Nanobody design against a DUF427 domain-containing protein

This site posed a problem of mixed chemistry. It set acidic and basic side chains among prolines, valines and aromatic rings, largely on loops, so a binder had to cover nonpolar surface without stranding nearby charges. The target was a DUF427 domain-containing protein from Aurantimonadaceae, possibly a single domain of it, and the binder was a 126-residue nanobody. Nothing was measured: all structures and effects described here came from computational prediction.

Target sequence: MSLPSDLTFKTEAQSEPVIIRRHDAVIAATKAAVLVHAGEVPVYYVPRADVYEEHLVETEAGPAPIGTGRARFWSVTASGGGVEKAVWMLEDPTGDLESLTGHFGFDPDPFNITVG

Starting nanobody: QVQLVESGGGPVEAGGSLRLSCAASGRTSSNLKMAWFRQAPGKEREFLSVLWQNSGYTSIADSVKGRFTMSRDPAKITVYLQMNGLKPEDTAVYYCAAIRSPIFFGYYSSSAWDDWGQGTQVTVSS

The two are predicted to dock like this:
Amino acid sequence: MSLPSDLTFKTEAQSEPVIIRRHDAVIAATKAAVLVHAGEVPVYYVPRADVYEEHLVETEAGPAPIGTGRARFWSVTASGGGVEKAVWMLEDPTGDLESLTGHFGFDPDPFNITVG
Amino acid sequence: QVQLVESGGGPVEAGGSLRLSCAASGRTSSNLKMAWFRQAPGKEREFLSVLWQNSGYTSIADSVKGRFTMSRDPAKITVYLQMNGLKPEDTAVYYCAAIRSPIFFGYYSSSAWDDWGQGTQVTVSS
């Protein structure tokens, strides 16, 4: 089959500390991250309270990057170069994704993410 | 807007190989996602492969798995599609697509992608 049709996602709590950086800026630091496995791609979600929102500027909402439905998006404004739409929050997560309510998701490509 | 230029297409005999390239320029970014599609005459665009730059993970369509491989040049914003064991049914225009937004589901749909190249023709003779 050339088209993926699997809508299930696996979530797991990350018990080790997680720090998410854009260049020199710490965007998030948490001991309560949730890892979502989107196929083989690891995607971290962080509780809103553990995110330094001064680095974030909300932009246009759009389709959710994971699952169905919509998400709110933020761009990162960090010295050395910002990045558009790299952070999101699912608007109404359902099913296996319900635990992600109130969490920011992070595109792994533009960030340095350290665990432990 | 991201400008995409495909190259490397052409005629090839069945069983042969080709390597396609797609160079990205313009308003690129570190969250740029890139994918390969193809469109055979009279058919809709068919997803082939997507690559997530930082992690290097790829997803590839079952119809070409084992024959096609997507990769990138870490020194520049260029992706490749290595096509081996080509068959006449692989004859199509091959397109590069890009988006500057997270995408982990629905990437197989051509409507999910913002920017497209002009395409490069691959013709496989029997």
């Amino acid at each position: 089959m050339s088209l993926p049709s699997d809508l299930t996602f696996k979530t797991e709590a990350q018990s080790e500390p997680v720090i998410i950086r854009r260049h020199d800026a710490v965007i998030a630091a948490t001991k309560a991250a949730v890892l979502v496995h989107a196929g083989e791609v690891p995607v971290y979600y962080v509780p809103r309270a553990d995110v330094y929102e001064e680095h974030l500027v909300e932009t246009e909402a759009g389709p959710a990057p994971i699952g169905t439905g919509r998400a709110r998006f933020w761009s990162v404004t960090a010295s050395g170069g910002g990045v558009e739409k790299a952070v999101w929050m699912l608007e109404d997560p359902t099913g296996d994704l319900e635990s992600l309510t109130g969490h920011f998701g992070f595109d792994p490509d533009p960030f340095n993410i350290t665990v432990g | 807007q991201v400008q995409l230029v495909e190259s490397g297409g052409g005629p090839v005999e069945a069983g042969g190989s080709l390597r396609l390239s797609c160079a990205a320029s313009g308003r690129t970014s570190s969250n740029l996602k890139m994918a390969w599609f193809r469109q055979a005459p009279g058919k809709e665009r068919e997803f082939l492969s997507v690559l997530w730059q930082n992690s290097g993970y790829t997803s590839i369509a079952d119809s070409v798995k084992g024959r096609f491989t997507m990769s990138r040049d870490p020194a520049k914003i260029t992706v490749y599609l290595q096509m081996n064991g080509l068959k006449p049914e692989d004859t199509a225009v091959y397109y590069c697509a890009a988006i500057r937004s997270p995408i982990f589901f629905g990437y197989y749909s051509s409507s999910a992608w913002d920017d497209w190249g002009q395409g490069t023709q691959v013709t496989v003779s029997s």

Numbering runs sequentially along each chain and follows no antibody scheme. In the starting model, the binder's CDR1 lay by target Arg22, Glu84 and Pro110, and its CDR2 by target Val41 and Asp109. CDR3 reached from target Glu84 across Pro65 to the N-terminal helix. Each step edited the incumbent, the best binder so far, and was compared with it.

Step 1. Under arginine 100 to serine and serine 101 to threonine, both in CDR3, predicted affinity moved sharply downward. Arg100 had formed a salt bridge with target Glu84, which the short serine only grazed. Thr101 rested against target Lys85, while binder Tyr107 left target Pro4. Losing the charge pair plausibly hurt, but this step could not separate the edits.

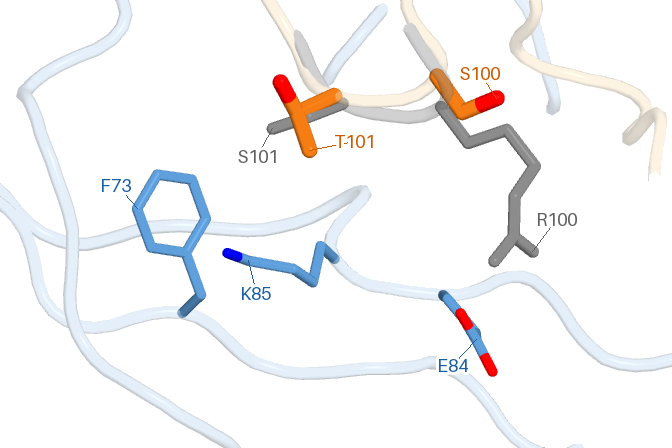
Arginine 100 to serine and serine 101 to threonine near target Phe73, Glu84 and Lys85, with old side chains gray, new ones orange and target residues blue. In every panel, a dashed line is a polar contact in that particular model; the description keeps to bonds found in a majority of the models.

Step 2. A change was made in CDR2, tyrosine 57 to isoleucine, and the computed outcome for binding was a large decline. The tyrosine had lain against target Glu40, Val41 and Pro42, whereas isoleucine found no lasting contact. Binder Lys33 also lost its salt bridge to target Asp109. A short, branched side chain apparently could not cover the surface that the ring had.

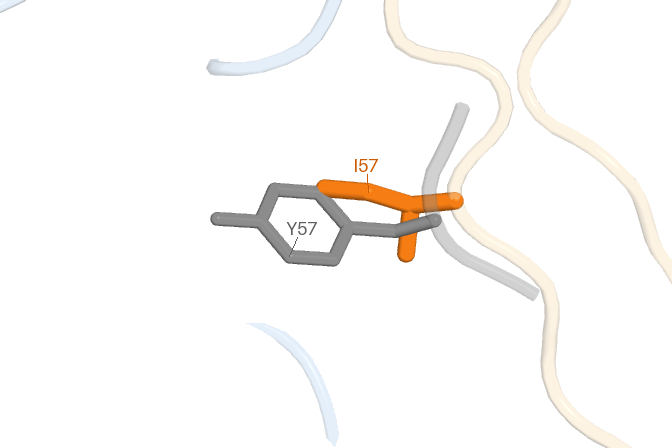
Tyrosine 57 to isoleucine, with the old binder overlaid on the new pose and no target residue near enough to draw.

Step 3. When phenylalanine 105 to glutamate was applied in CDR3, binding was predicted to persist about unchanged. Packing on target Leu7, Phe9 and Gly67 gave way to a hydrogen bond with the Gly67 backbone, and the main-chain hydrogen bond to target Pro65 survived. The new polar contact may have offset the lost ring. The incumbent kept its phenylalanine.

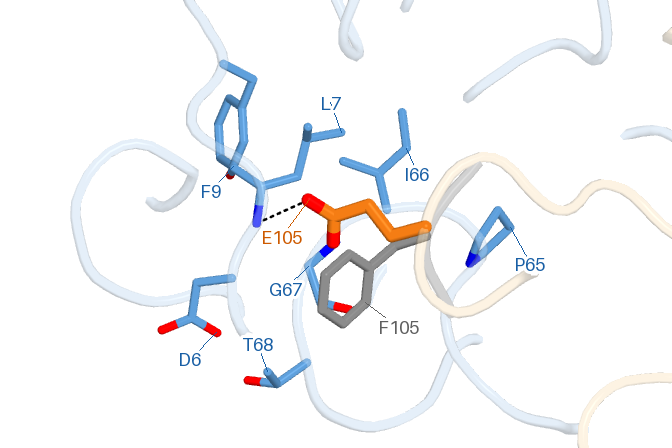
Phenylalanine 105 to glutamate beside target Leu7, Phe9, Pro65 and Gly67.

Step 4. Under tyrosine 108 to leucine in CDR3, modelled affinity moved downward. Leucine sat against Leu3 and Pro4 of the target's N-terminal helix, as tyrosine had, so the contacts did not explain the decline.

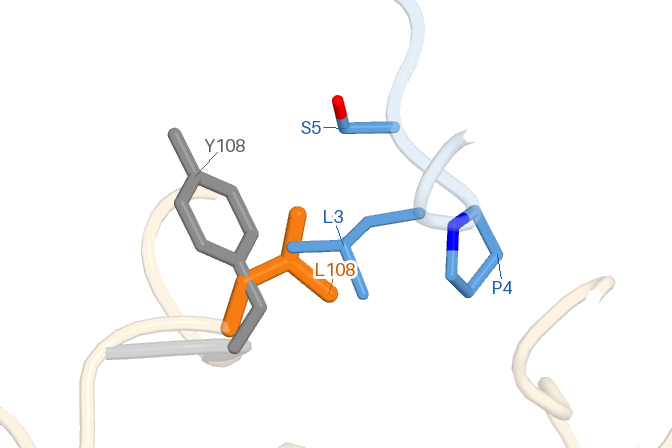
Tyrosine 108 to leucine beside target Leu3, Pro4 and Ser5.

Step 5. The binder received serine 30 to aspartate in CDR1 and tryptophan 52 to phenylalanine in CDR2, and the predicted outcome was a steep decline. Asp30 turned a hydrogen bond with target Arg22 into a salt bridge, and Phe52 still met target Val41. However, binder Lys33 lost target Asp109 and binder Tyr57 lost target Pro42. Either edit could have unsettled these neighbors, and the new charge pair did not compensate.

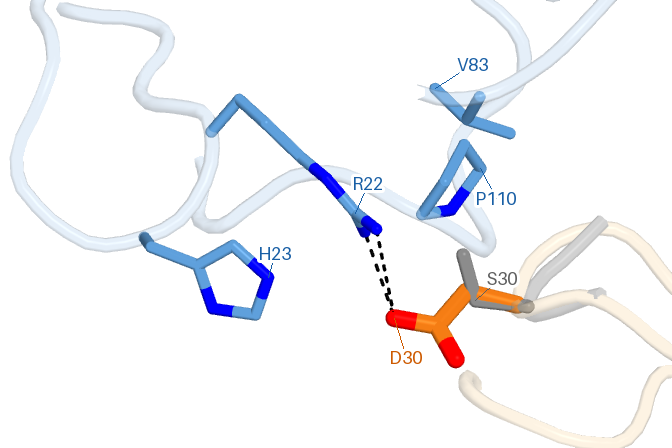
Serine 30 to aspartate near target Arg22, His23, Val83 and Pro110.

Step 6. When tyrosine 57 to tryptophan and CDR3's proline 102 to glutamate were applied, binding was expected to weaken greatly. Trp57 kept target Glu40 and Val41 but not Pro42. Pro102 had nestled among target Pro65, Phe73, Lys85, Trp88 and Asp107, whereas glutamate made only a salt bridge with Lys85. The pose shifted, and CDR1 lost contacts with target Arg22, Glu84 and Pro110. A charge probably suited that partly aromatic hollow poorly, although Trp57 may have shared the blame.

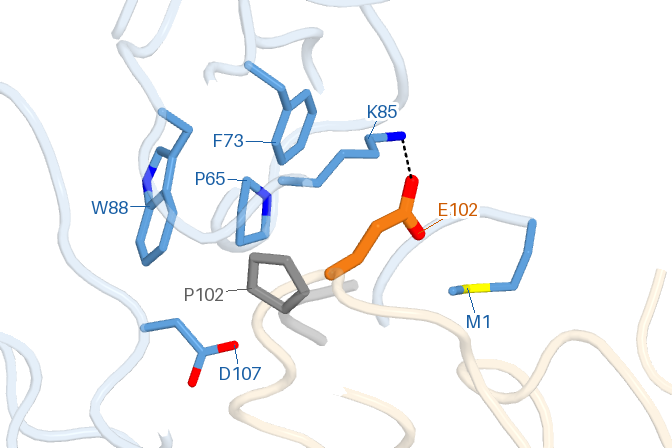
Proline 102 to glutamate among target Pro65, Phe73, Lys85, Trp88 and Asp107.

Step 7. Under asparagine 31 to serine in CDR1, computed affinity fell steeply. Asparagine had touched target Val83 and Pro110 and hydrogen-bonded to the backbone of target Glu84. Serine kept only Pro110, and binder Ser30 slipped off that proline. The amide seemed to have the length and geometry needed to reach the target's main chain.

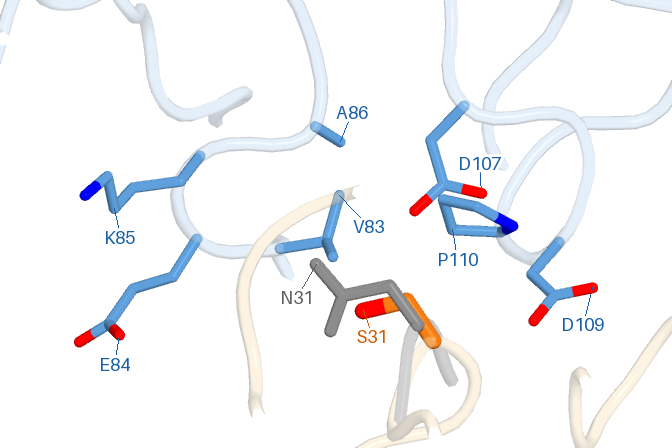
Asparagine 31 to serine near target Val83, Glu84 and Pro110.

Step 8. The edit was serine 101 to tyrosine, and the predicted outcome for binding was a large decline. Serine had only brushed target Phe73, Lys85 and Asp107. Tyrosine leaned on Lys85, and binder Trp52 gained contact with target Asp109. These gains did not explain the result, though extra bulk may have strained the loop beside binder Pro102.

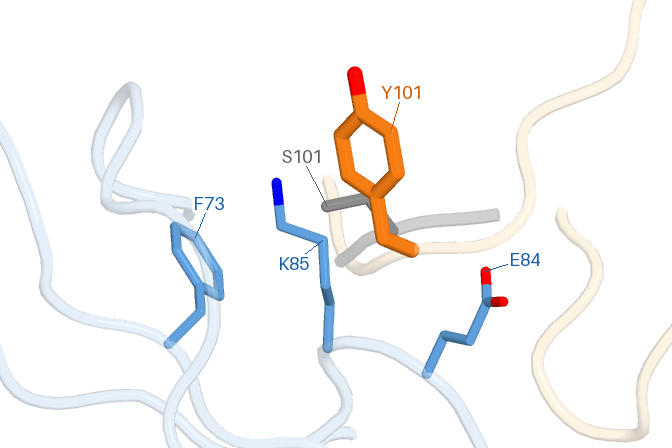
Serine 101 to tyrosine near target Phe73, Glu84 and Lys85.

Step 9. When asparagine 31 to arginine and serine 101 to tyrosine were applied, binding was predicted to weaken severely. The complex could not be modelled with confidence, so no new contacts could be trusted. Tyr101 had already been costly alone, and arginine offered no rescue.

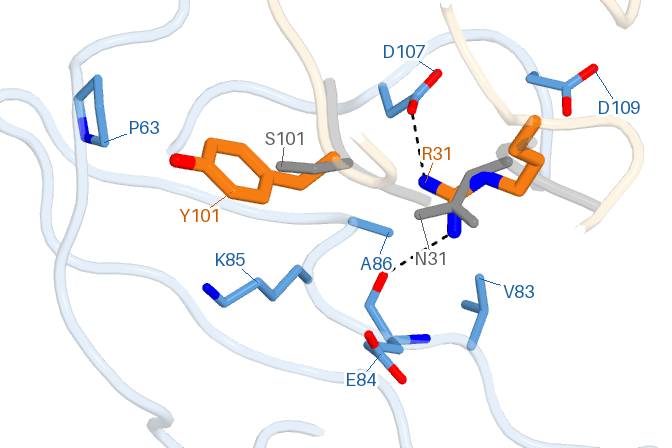
Asparagine 31 to arginine and serine 101 to tyrosine, with target Val83, Glu84, Lys85 and Asp107.

Step 10. Under glutamine 53 to arginine in CDR2 and tyrosine 108 to serine, predicted affinity hardly moved. Arg53 lost the main-chain hydrogen bond to target Asp109, and Ser108 let go of target Leu3 and Pro4. Binder Lys33 also parted from Asp109, but CDR1 found new contacts with target Gly82, Glu84 and Asp107, which may have balanced the losses. The starting binder remained the incumbent.

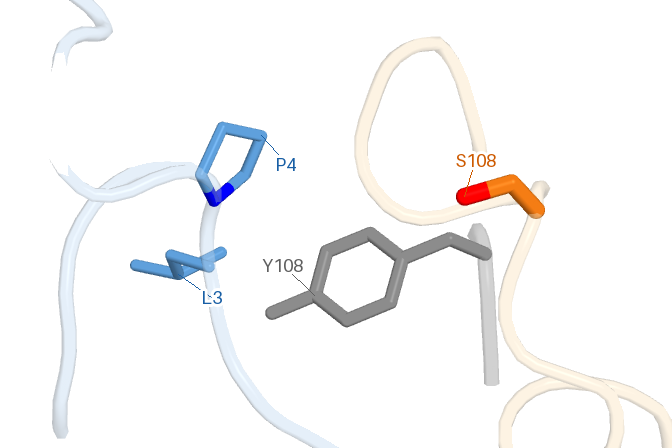
Tyrosine 108 to serine beside target Leu3 and Pro4.

Step 11. A single change was made, tyrosine 108 to tryptophan, and the computed outcome for binding was an improvement. The indole kept target Leu3 and reached Leu7, while binder framework residue Phe47 took up contact with target Pro4. The broader ring probably fitted the helix's nonpolar face better. Size alone was no rule here, since leucine had hurt while serine, alongside Arg53, had been tolerated. This design became the incumbent.

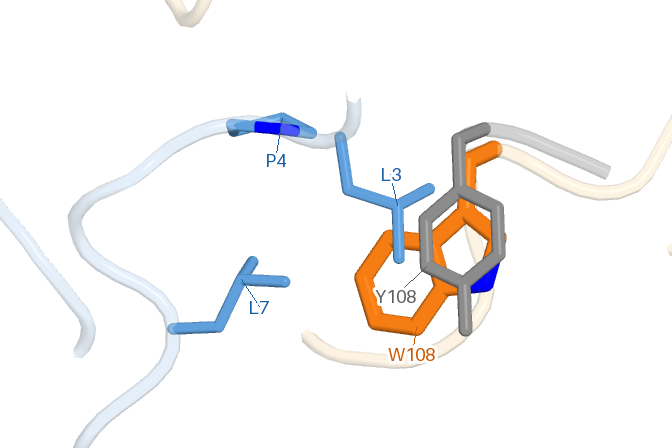
Tyrosine 108 to tryptophan beside target Leu3, Pro4 and Leu7.

Step 12. When phenylalanine 104 to leucine was applied in CDR3, binding was expected to weaken. The ring had filled a pocket formed by target Ala38, Val41, Val43, Pro65, Ile66, Trp88 and Pro108. Leucine kept the main-chain hydrogen bond to Pro65 but no longer reached Ala38, Val41 or Ile66, suggesting that it left the pocket underfilled.

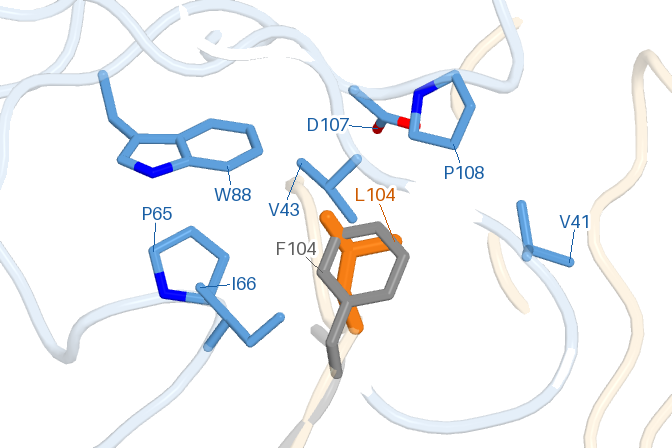
Phenylalanine 104 to leucine among target Val41, Val43, Pro65, Ile66, Trp88 and Pro108.

Step 13. Under serine 55 to threonine in CDR2 and phenylalanine 104 to glycine, modelled affinity dropped sharply. Thr55 preserved the hydrogen bonding to target Asp109 and added packing there. Gly104 retained only the main-chain bond to target Pro65, and the pose shifted. Given the leucine result, the emptied pocket was the likelier cause, although the edits were not separated.

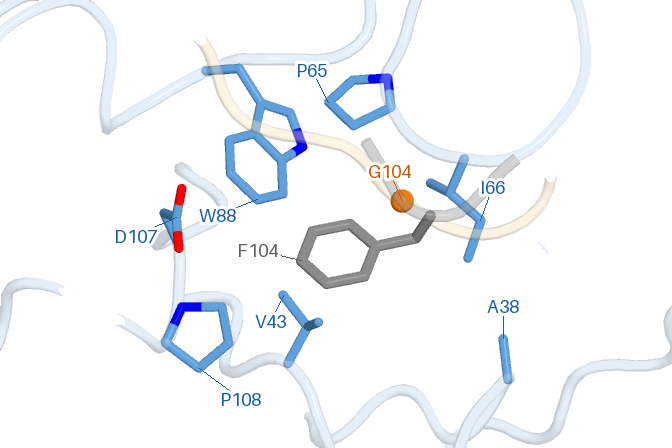
Phenylalanine 104 to glycine among target Ala38, Val43, Pro65, Ile66 and Trp88.

Step 14. The binder received serine 30 to alanine and, in CDR2, asparagine 54 to lysine, and the predicted outcome was an improvement. Ala30 gave up the hydrogen bond to target Arg22 but stayed on target Pro110. Lys54 kept the main-chain bond to target Asp109, lay along Pro108 and Asp109, and hydrogen-bonded to the backbone of target Phe111. Binder Ser55 lost Asp109, and binder Phe47 left target Pro4. Lysine's reach and charge plausibly suited this acidic loop, but neither edit was tested alone. Both joined Trp108 in the new incumbent.

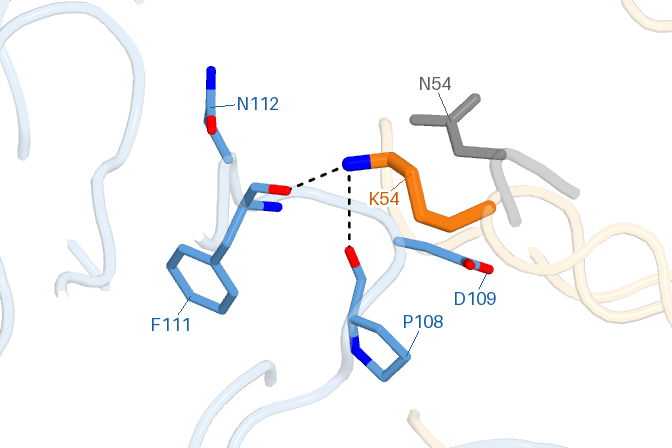
Asparagine 54 to lysine beside target Pro108, Asp109, Phe111 and Asn112.

Step 15. When phenylalanine 104 to leucine was applied to this incumbent, binding was predicted to weaken greatly. Leucine again missed target Ala38, Val41 and Ile66, though it touched Trp88 and Pro108. This time binder Ala30 and Asn31 both left target Pro110, and binder Lys33 lost target Asp109. That wider disturbance may explain why the cost exceeded that in step 12.

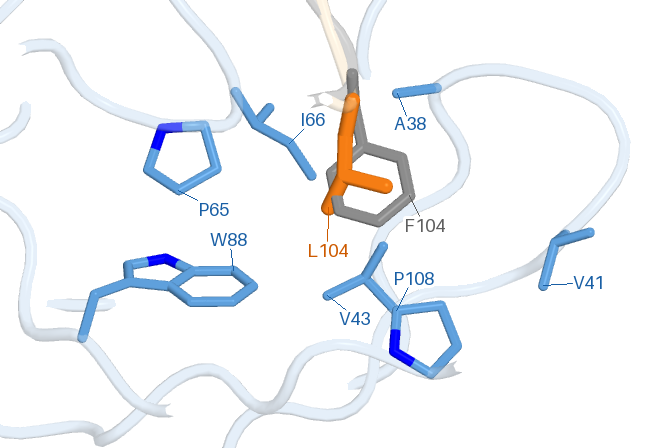
Phenylalanine 104 to leucine among target Ala38, Val41, Val43, Pro65, Ile66 and Trp88.

Step 16. Under arginine 100 to glutamate, computed affinity moved downward. The salt bridge to target Glu84 vanished, leaving only glancing contact with Glu84 and Lys85, and binder Asn31 came off target Pro110. In line with step 1, the position appeared to prefer a positive charge facing the target's carboxylate.

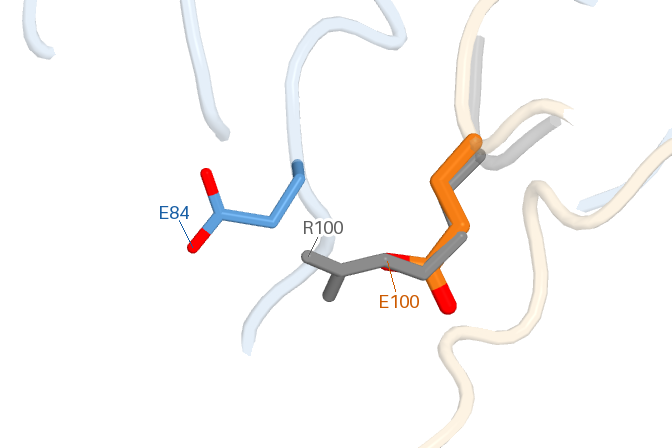
Arginine 100 to glutamate near target Glu84.

Step 17. The edit was serine 101 to threonine, now on its own, and the predicted outcome for binding was a decline. Like tyrosine, threonine pressed on target Lys85 where serine had hardly touched it. No lost contact accounted for the result, but both replacements suggested little room for anything larger than serine.

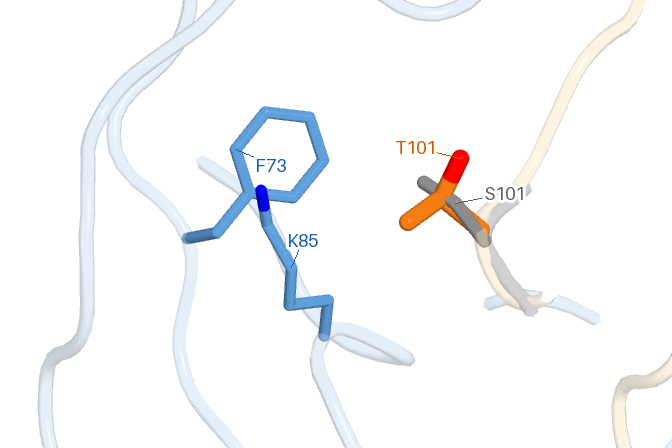
Serine 101 to threonine near target Phe73 and Lys85.

Step 18. When proline 102 to methionine was applied, binding was expected to weaken severely. Proline had sat against target Pro65, Phe73, Trp88 and Asp107, whereas methionine yielded no reliable pose to inspect. Since a nonpolar replacement fared badly, as glutamate had in step 6, proline's compact shape and backbone restraint probably mattered more than hydrophobicity alone.

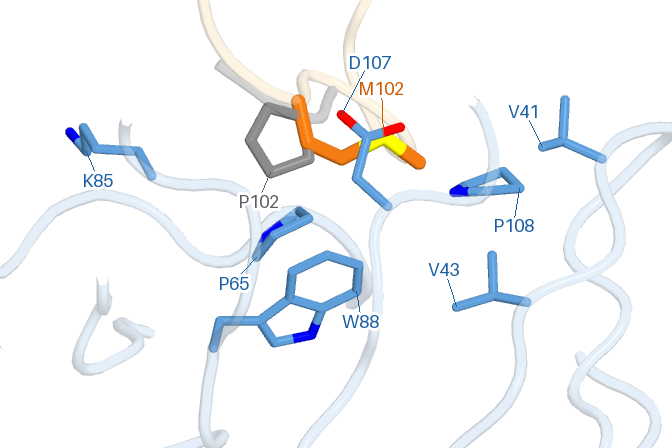
Proline 102 to methionine with target Pro65, Lys85, Trp88, Asp107 and Pro108.

The best design overall was the incumbent from step 14, carrying serine 30 to alanine, asparagine 54 to lysine and tyrosine 108 to tryptophan. It was predicted to bind far better than the starting nanobody, and its interface was modelled with confidence.

Final nanobody: QVQLVESGGGPVEAGGSLRLSCAASGRTSANLKMAWFRQAPGKEREFLSVLWQKSGYTSIADSVKGRFTMSRDPAKITVYLQMNGLKPEDTAVYYCAAIRSPIFFGYWSSSAWDDWGQGTQVTVSS

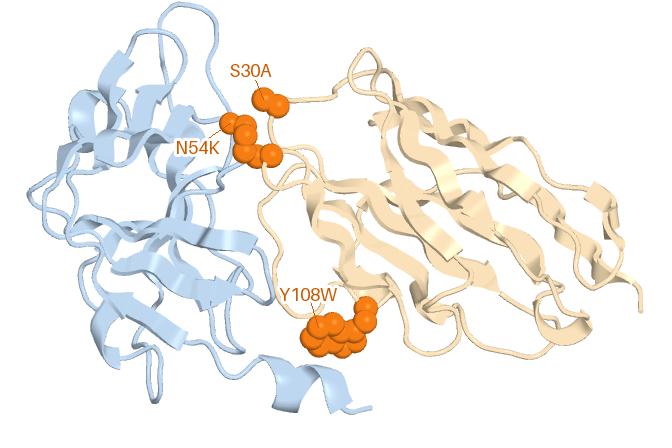
The whole final complex, with the target pale blue, the binder pale orange and side chains that differ from the start as orange spheres.

The predictions favored a binder anchored through CDR3, with Phe104 filling the pocket by target Val43, Pro65 and Ile66, rigid Pro102 against target Phe73 and Trp88, and a small serine at 101. Tryptophan was the best residue tried at binder position 108, facing target Leu3 and Leu7. Position 105 was more forgiving, accepting glutamate with its main-chain bond to target Pro65 intact.

Around that core, they favored binder Tyr57 over target Glu40 and Val41, binder Asn31 reaching the target's Glu84 backbone, and binder Arg100 paired with the Glu84 side chain. Binder Lys33, never edited, met target Asp107 and Asp109 in the final model, and Lys54 beside that loop was favored together with Ala30. The predictions argued against shrinking the side chains at binder positions 31, 57 or 104, enlarging 101, replacing Pro102 or removing the positive charge at 100. They also gave no support to adding a salt bridge at the expense of established packing.